Editing an antibody Fv against YkoU

The target is the putative ATP-dependent DNA ligase YkoU from Legionella sainthelensi.

Its sequence, which may be one domain of the protein, is: MHEIKFDGYRIIAFIHDKKIHLKTRNNNDWTNYLLSIEQAIKKLSLQRVILDGELVLLDKHGYSDFQLLQNTIKVNANAPYVYYIFDILYYDQFDLRSLPLLKRKQILKELLAGGNKTLR

The starting antibody Fv, with VH and VL each numbered sequentially, is: VH: EVQLVESGAEVKKPGSSVKVSCKASGGTFGKYGYTWVRQAPGQGLEWVGGFVLLFEVINYAQKFQGRVTITADESTSTAYMELTSLTSEDTAVYYCARGRNISWSVLDPWGQGTLVTVSS VL: DIQLTQSPSSLSASVGDRVTITCQASQDISIRLNWYQQKPGKAPNLLIYDADDLHTGVPSRFRGSGSGTDFTFTISSLQPEDIATYYCQQGFTPPLTFGQGTRLEIK

This is the structural model for those sequences.
């Protein structure tokens, strides 16, 4: 199975109750830059979850645009960012990393089944 | 509108075994966690064990380890709990309950309960 | 295993009274504490999940609070139909465990 590659920043979402931290690959906390993503995650009502995904910003035609993302990040926390979630590492006390990737994607599909334009 | 329907009441002799069924209707069976909780007459609730098929996890409470086996038949959307080496202390109502989400942390709905009476 | 201790074990109150039940966990369980109501001869019903979130269809007189090890369940104005046994349950770590229950009666 091949993942579709996006032009964006890799962001790990750490969800613990109602506290959400959105961190870059280099462990920089970008939560305050990504309020639209934080609010979308809060609506999922997750307990203890670690998600791995790609932050993008879509242009007016629906394509990811990395330069638009670069120019918008740190300037507008409420921009219509999209967080493409391609992995789930933990759910509550369960370390899911021992499961095959296909199974972890199945769990993600069930987690996101309600449809969401922000969390994909 | 998910319903959990359990098998009928049973009367058993000491030393025998019982197998209680729990049929889920109105939803995807393998998406949720399922658990068994028992209640002796006039007593509180006691967790027996459960499973989360999607996470490939089965756990039993230590008190029942070695005497309980919990299984699932996805084709019939039915969970089973078998308890062996019965004593009069196993007389209880046995409830199945489903996780509110894809795990078992919060239980909703519950089955109607199966009374198991162990007497000679 | 995480042990949950409810207080009190039973109580009697009058219609309209404020009722408070506490649940203490033997270790930090964050907000992973749920409350159930069980009427005689019936299965338990979920009232409150994750310490303070009201389950759909549950009257607003029921409230929960707390985090860590100390949790509180409150009925703001007791109604006759609230006669039941109430249980806390932790969903933090298997094995799932319940408090011993609190039997609530009307005076």
């Amino acid at each position: 199975m091949h993942e579709i590659k996006f032009d964006g920043y890799r962001i790990i979402a750490f969800i613990h109750d109602k506290k959400i931290h959105l961190k870059t690959r280099n462990n920089n906390d970008w939560t305050n830059y990504l309020l639209s993503i934080e609010q979308a995650i809060k609506k999922l009502s997750l307990q203890r979850v670690i998600l791995d995904g790609e932050l993008v910003l879509l242009d007016k035609h629906g394509y990811s645009d990395f330069q638009l993302l670069q120019n918008t990040i740190k300037v507008n926390a409420n921009a219509p960012y999209v967080y493409y979630i391609f992995d789930i590492l933990y759910y509550d006390q369960f370390d899911l990393r021992s499961l095959p990737l296909l199974k972890r994607k199945q769990i993600l599909k069930e987690l996101l089944a309600g449809g969401n334009k922000t969390l994909r | 509108e998910v319903q959990l329907v359990e098998s009928g009441a049973e009367v058993k002799k000491p030393g025998s075994s019982v197998k209680v069924s729990c049929k889920a209707s109105g939803g995807t069976f393998g998406k949720y966690g399922y658990t068994w909780v028992r209640q002796a007459p006039g007593q509180g609730l006691e967790w027996v064990g459960g499973f989360v098929l999607l996470f490939e996890v089965i756990n039993y409470a230590q008190k029942f380890q070695g005497r309980v086996t919990i299984t699932a038949d996805e084709s019939t959307s039915t969970a089973y709990m078998e308890l062996t080496s019965l004593t009069s202390e196993d007389t209880a109502v046995y409830y199945c309950a489903r996780g509110r989400n894809i795990s078992w942390s919060v239980l909703d709905p519950w089955g109607q309960g199966t009374l198991v009476t162990v007497s000679s | 295993d995480i042990q949950l201790t409810q207080s009190p074990s039973s109580l009697s109150a009058s219609v309209g009274d404020r009722v408070t039940i506490t649940c203490q966990a033997s270790q930090d369980i964050s907000i992973r504490l749920n409350w159930y109501q069980q009427k005689p001869g019936k299965a338990p019903n979920l009232l409150i999940y994750d310490a303070d979130d009201l389950h759909t269809g549950v009257p607003s007189r029921f409230r929960g609070s707390g985090s860590g090890t100390d949790f509180t369940f409150t009925i703001s104005s007791l109604q006759p139909e609230d006669i039941a046994t109430y249980y806390c349950q932790q969903g933090f770590t298997p094995p799932l465990t319940f408090g011993q229950g609190t039997r609530l009666e009307i005076k």

Every structure and outcome here is a model's prediction, and none has been checked by experiment.

We begin with VH W104Y, in CDR-H3, where the tryptophan rests against target F94. Predicted affinity is about the same, so the starting design remains our template, the best design so far, on which each new variant is built. The tyrosine makes no steady contact with the target, while VH S103 loses its packing with target Y91 and VL D50 its packing with target Q47. Apparently the large tryptophan ring is not essential here.

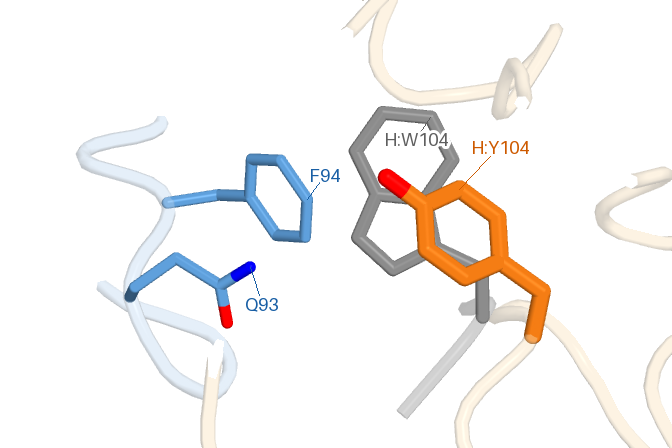
VH W104Y is shown near target Q93 and F94, with the old side chain in gray, the new one in orange and the target's residues in blue. Only one of the repeated predictions is pictured each time, with dashes for its possible hydrogen bonds; the text counts only contacts that most of the models share.

Next comes VL D53L, in CDR-L2, which replaces an aspartate that forms a salt bridge with target K18. There is little change in predicted affinity, and we keep the template. The leucine finds no lasting partner, and a few contacts shift elsewhere. In the template, the neighboring VL D52 also pairs with target K18, which may be why this salt bridge can be spared.

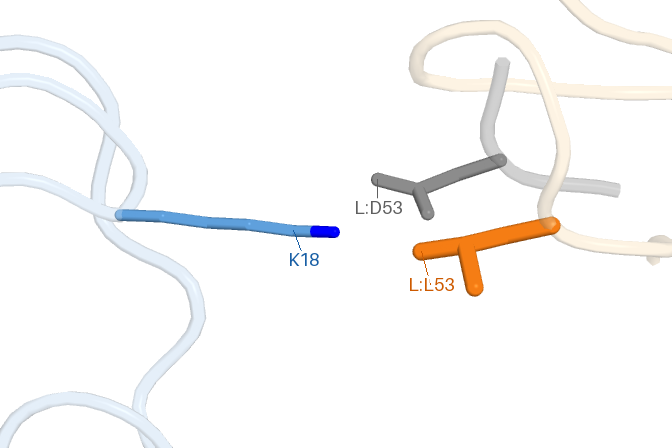
VL D53L is shown with target K18.

VL R32Q takes us to CDR-L1. This arginine forms a salt bridge with target D17 and hydrogen bonds to the side chain and backbone of target Q47, but it also lies near the positive charge of target R48. Predicted affinity holds roughly level, and the template stays. The glutamine touches target Q47 and hydrogen bonds to R48, and VH S103 gains a hydrogen bond to target D92. A neutral side chain removes an attraction and a repulsion together, and the effects may simply cancel.

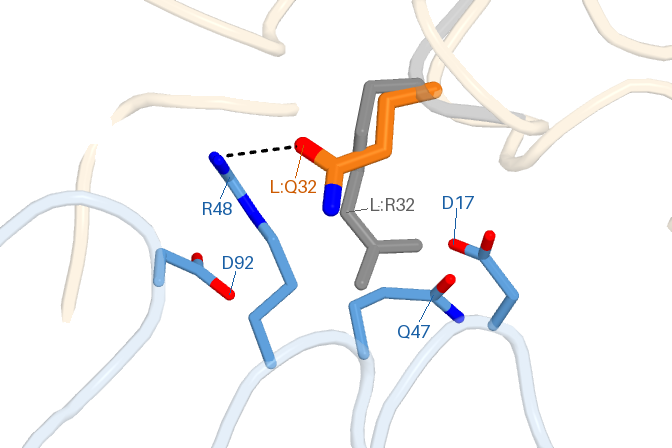
VL R32Q is shown among target D17, Q47, R48 and D92.

VL R32E reverses the charge of that same arginine, beside target D17, Q47 and R48. Predicted affinity is higher, and this variant becomes the template. The glutamate forms a salt bridge with target R48 and lies against D17 and Q47, while VH S105 picks up a hydrogen bond to target Q47. There is still a like charge nearby, now target D17. Since glutamine makes little difference, the likely lesson is that pairing with target R48 is worth more at this position than pairing with D17.

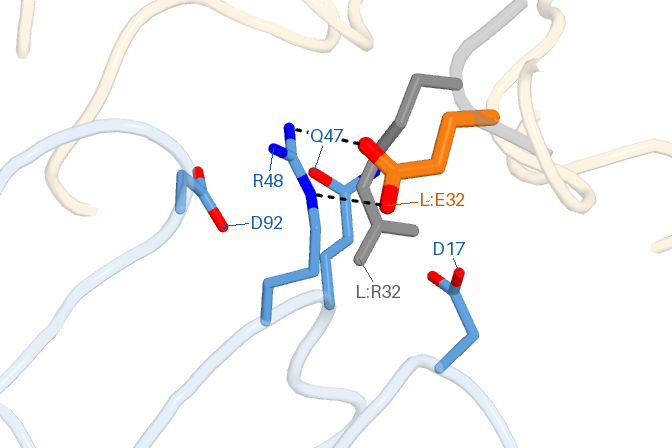
VL R32E is shown among target D17, Q47, R48 and D92.

In CDR-L3, VL P94I replaces a proline that sits against target Q93. The variant has higher predicted affinity, so we carry it forward along with VL R32E. Yet the isoleucine only grazes target Q93, and the contacts do not explain the gain. Proline restricts the backbone, so releasing it might let the loop settle differently, but that is conjecture.

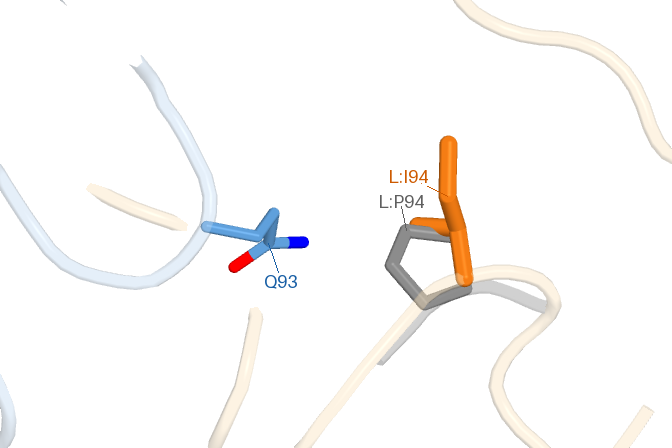
VL P94I is shown beside target Q93.

Now consider VH F55M, in CDR-H2. The phenylalanine nestles into a hydrophobic patch made of target Y91, F94, L96 and I107. Predicted affinity is essentially unchanged, and the template keeps its phenylalanine. Methionine reaches the same residues, and both VH S105 and the backbone of VL G91 gain hydrogen bonds to target Q93. A flexible, nonpolar side chain can probably mold itself to this patch well enough to stand in for the ring.

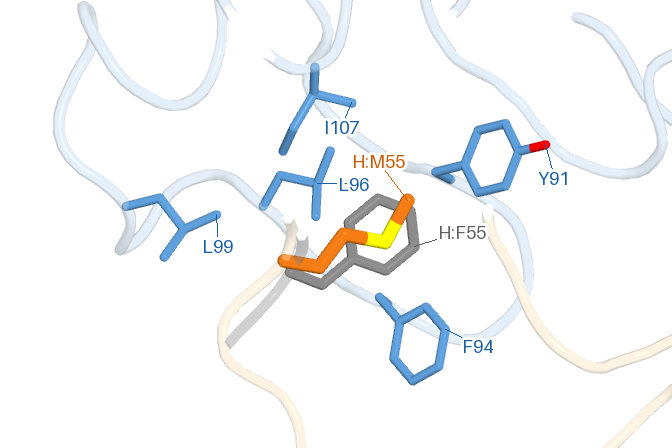
VH F55M is shown with target Y91, F94, L96, L99 and I107.

VL G91L adds a side chain in CDR-L3, where the glycine only brushes target R48. This time predicted affinity is lower, and the edit is dropped. The leucine makes just glancing contact with target Q47, R48 and Q93. Elsewhere, VH I102 reaches target E110 and VL I94 reaches target F94, but target Q47 loses its hydrogen bond to VH S105 and its packing with VL E32. The added bulk seems to disturb its neighbors without finding a place of its own.

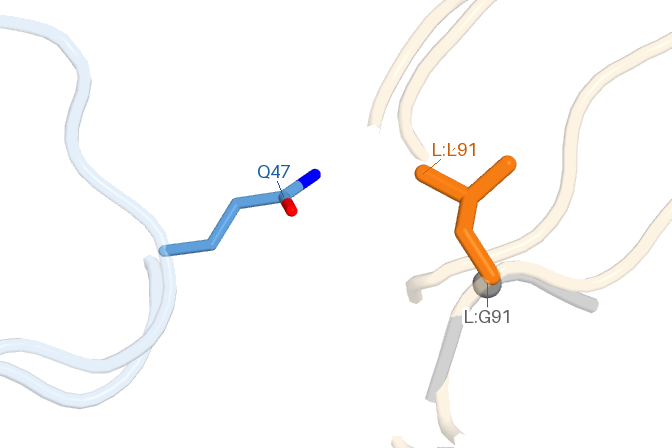
VL G91L is shown near target Q47.

VH F55Y puts a hydroxyl on the ring that contacts target Y91, F94, L96 and I107. The result is lower predicted affinity, so the template stands. Tyrosine meets the same residues and VH S105 gains a hydrogen bond to target Q93, but VH E56 loses touch with target L99. A plausible cost is the hydroxyl itself, which would give up water in a hydrophobic patch with no hydrogen bond to the target in return.

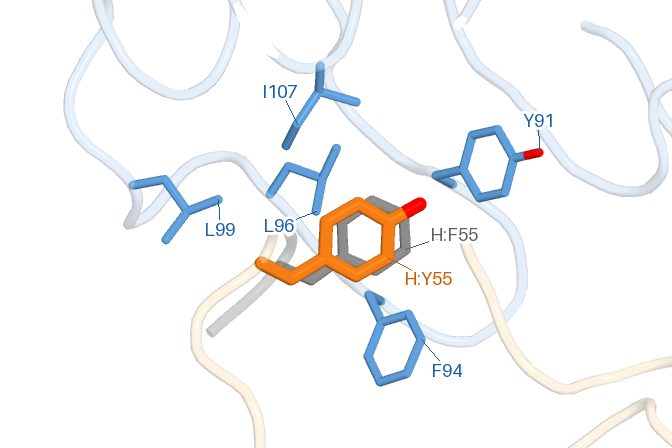
VH F55Y is shown with target Y91, F94, L96, L99 and I107.

The next variant combines two edits in CDR-H3, VH I102R/W104Y. In the template, the isoleucine touches target Y91 and L111, and the tryptophan lies against target F94. Predicted affinity comes out higher, and both edits join the template.

The arginine gives up target L111 but stays against Y91, to which its backbone now hydrogen bonds. It also runs alongside target E110, forming a salt bridge with that side chain and a hydrogen bond to its backbone. The new tyrosine keeps the contact with target F94, and VL I94 settles against target Q93 and F94. Because VH W104Y alone makes little difference on the starting design, the arginine is the likelier source of the gain. It is not tried alone, however, so the result belongs to the pair.

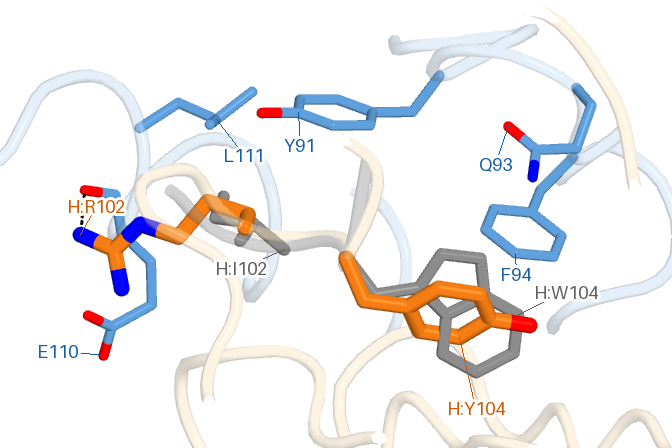
VH I102R/W104Y is shown with target Y91, Q93, F94, E110 and L111.

With VH F55H, we return to the phenylalanine among target Y91, F94, L96 and I107. Predicted affinity is far lower, and we stay with the template. The model cannot place this variant reliably, so there are no new contacts to interpret. Histidine is smaller and much more polar than phenylalanine, and together with the tyrosine result, this suggests that the patch cares more about nonpolar surface than about an aromatic ring.

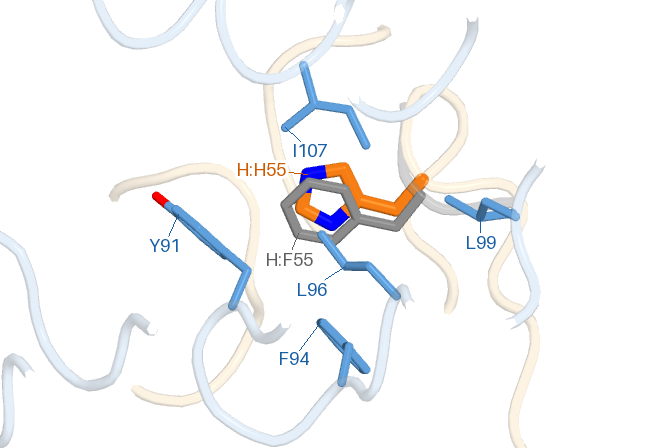
VH F55H is shown with target Y91, F94, L96, L99 and I107.

VH F55L swaps the same ring, in the same patch, for a branched aliphatic side chain. Predicted affinity is lower, and phenylalanine stays. Leucine still contacts target Y91, F94, L96 and I107, but packing is lost between VH K31 and target E110, VH S103 and target Y91, and VL I94 and target F94, although VH S103 now rests against target D92. Being hydrophobic is apparently not enough. Leucine may lack the reach that phenylalanine and the long, flexible methionine share.

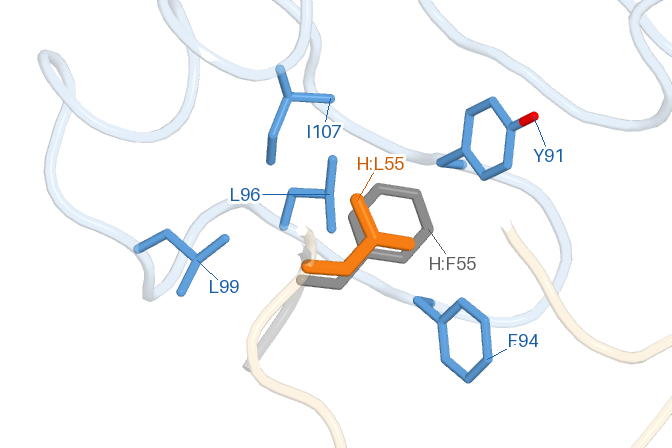
VH F55L is shown with target Y91, F94, L96, L99 and I107.

Now take VL E32R/I94V. The glutamate forms its salt bridge with target R48 and touches D17 and Q47, while the isoleucine contacts target Q93 and F94. Together the edits give much lower predicted affinity, and neither is kept. The arginine forms salt bridges with target D17 and D92 but again sits beside the positive R48. The shorter valine loses target F94 and scarcely reaches Q93, and VH S105 moves its hydrogen bond from target Q47 to Q93. The loss fits the earlier preference for glutamate at VL 32, though we cannot say how much each edit contributes.

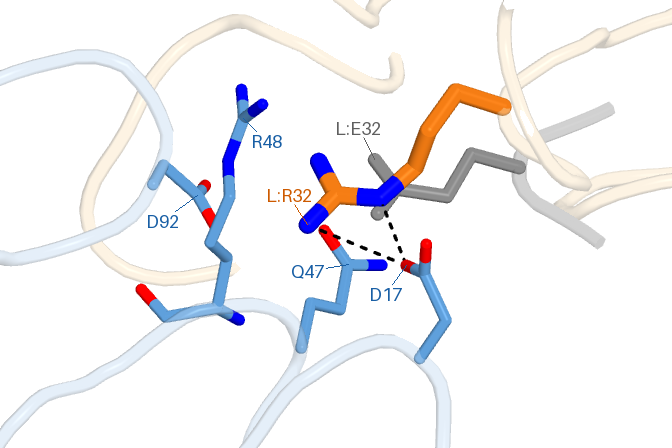
VL E32R is shown among target D17, Q47, R48 and D92.

Back in CDR-H3, VH S103R replaces a serine that lies against target Y91 and F94 and hydrogen bonds to target D92. Predicted affinity is lower by a wide margin, leaving the template as it is. The arginine contacts target Q47 instead and makes no salt bridge with D92. Next door, VH R102 loses its packing with target Y91 and its salt bridge with E110, and VH E56 loses contact with target L99. There is probably too little room for so long a side chain, and the loop shifts to accommodate it.

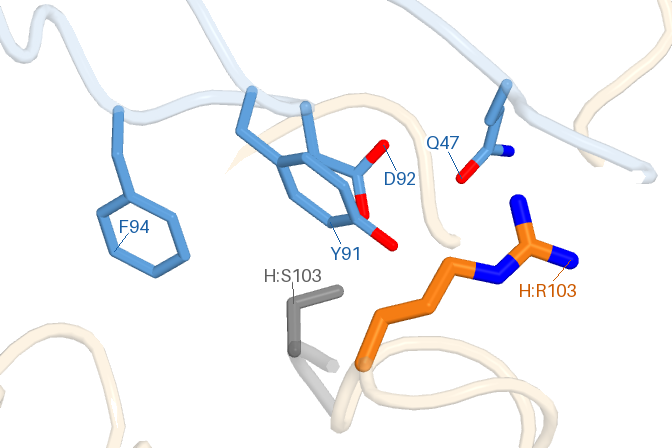
VH S103R is shown with target Q47, Y91, D92 and F94.

VH S103G removes the side chain of that serine, which touches target Y91, D92 and F94. Here predicted affinity is higher, and the variant becomes the template. The glycine makes only faint contact with target Y91, and VH S105 loses its hydrogen bond to target Q47, so the contacts offer no explanation. Given the arginine result, one reading is that this is a tight spot, where a small, flexible residue lets the loop sit with less strain.

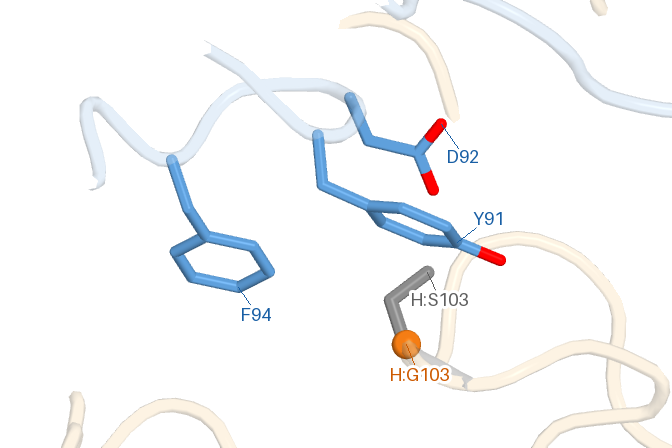
VH S103G is shown with target Y91, D92 and F94.

That brings us to the best design overall. It carries VH I102R/S103G/W104Y and VL R32E/P94I, its predicted affinity is far higher than that of the starting design, and its interface is modelled with confidence.

Its sequence is: VH: EVQLVESGAEVKKPGSSVKVSCKASGGTFGKYGYTWVRQAPGQGLEWVGGFVLLFEVINYAQKFQGRVTITADESTSTAYMELTSLTSEDTAVYYCARGRNRGYSVLDPWGQGTLVTVSS VL: DIQLTQSPSSLSASVGDRVTITCQASQDISIELNWYQQKPGKAPNLLIYDADDLHTGVPSRFRGSGSGTDFTFTISSLQPEDIATYYCQQGFTIPLTFGQGTRLEIK

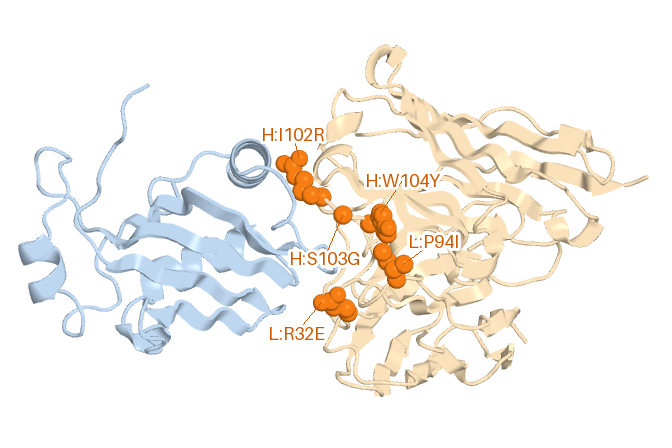
The whole final complex is shown with the target in pale blue, the binder in pale orange and the side chains that differ from the start as orange spheres.

So what does this target want from a binder? At the patch formed by target Y91, F94, L96 and I107, the predictions favor a nonpolar side chain with good reach at VH 55, either phenylalanine or methionine. Around it, VH L54 covers target I107, while VH V52, V57 and Y104 gather at target F94. Isoleucine at VL 94 joins them and is favored over proline.

Beyond that patch, the predictions favor matched charges: glutamate at VL 32 for target R48, and arginine at VH 102 for target E110, at least alongside tyrosine at VH 104. Between those two VH positions, they favor glycine. Salt bridges also link VH K31 to target E110, VH E56 to target K103, and VL D52 and D53 to target K18, though of these only VL D53 is edited, and it appears dispensable.

What the predictions advise against is a polar ring or the shorter leucine at VH 55, bulk at VH 103 or VL 91, and a positive charge at VL 32, next to target R48.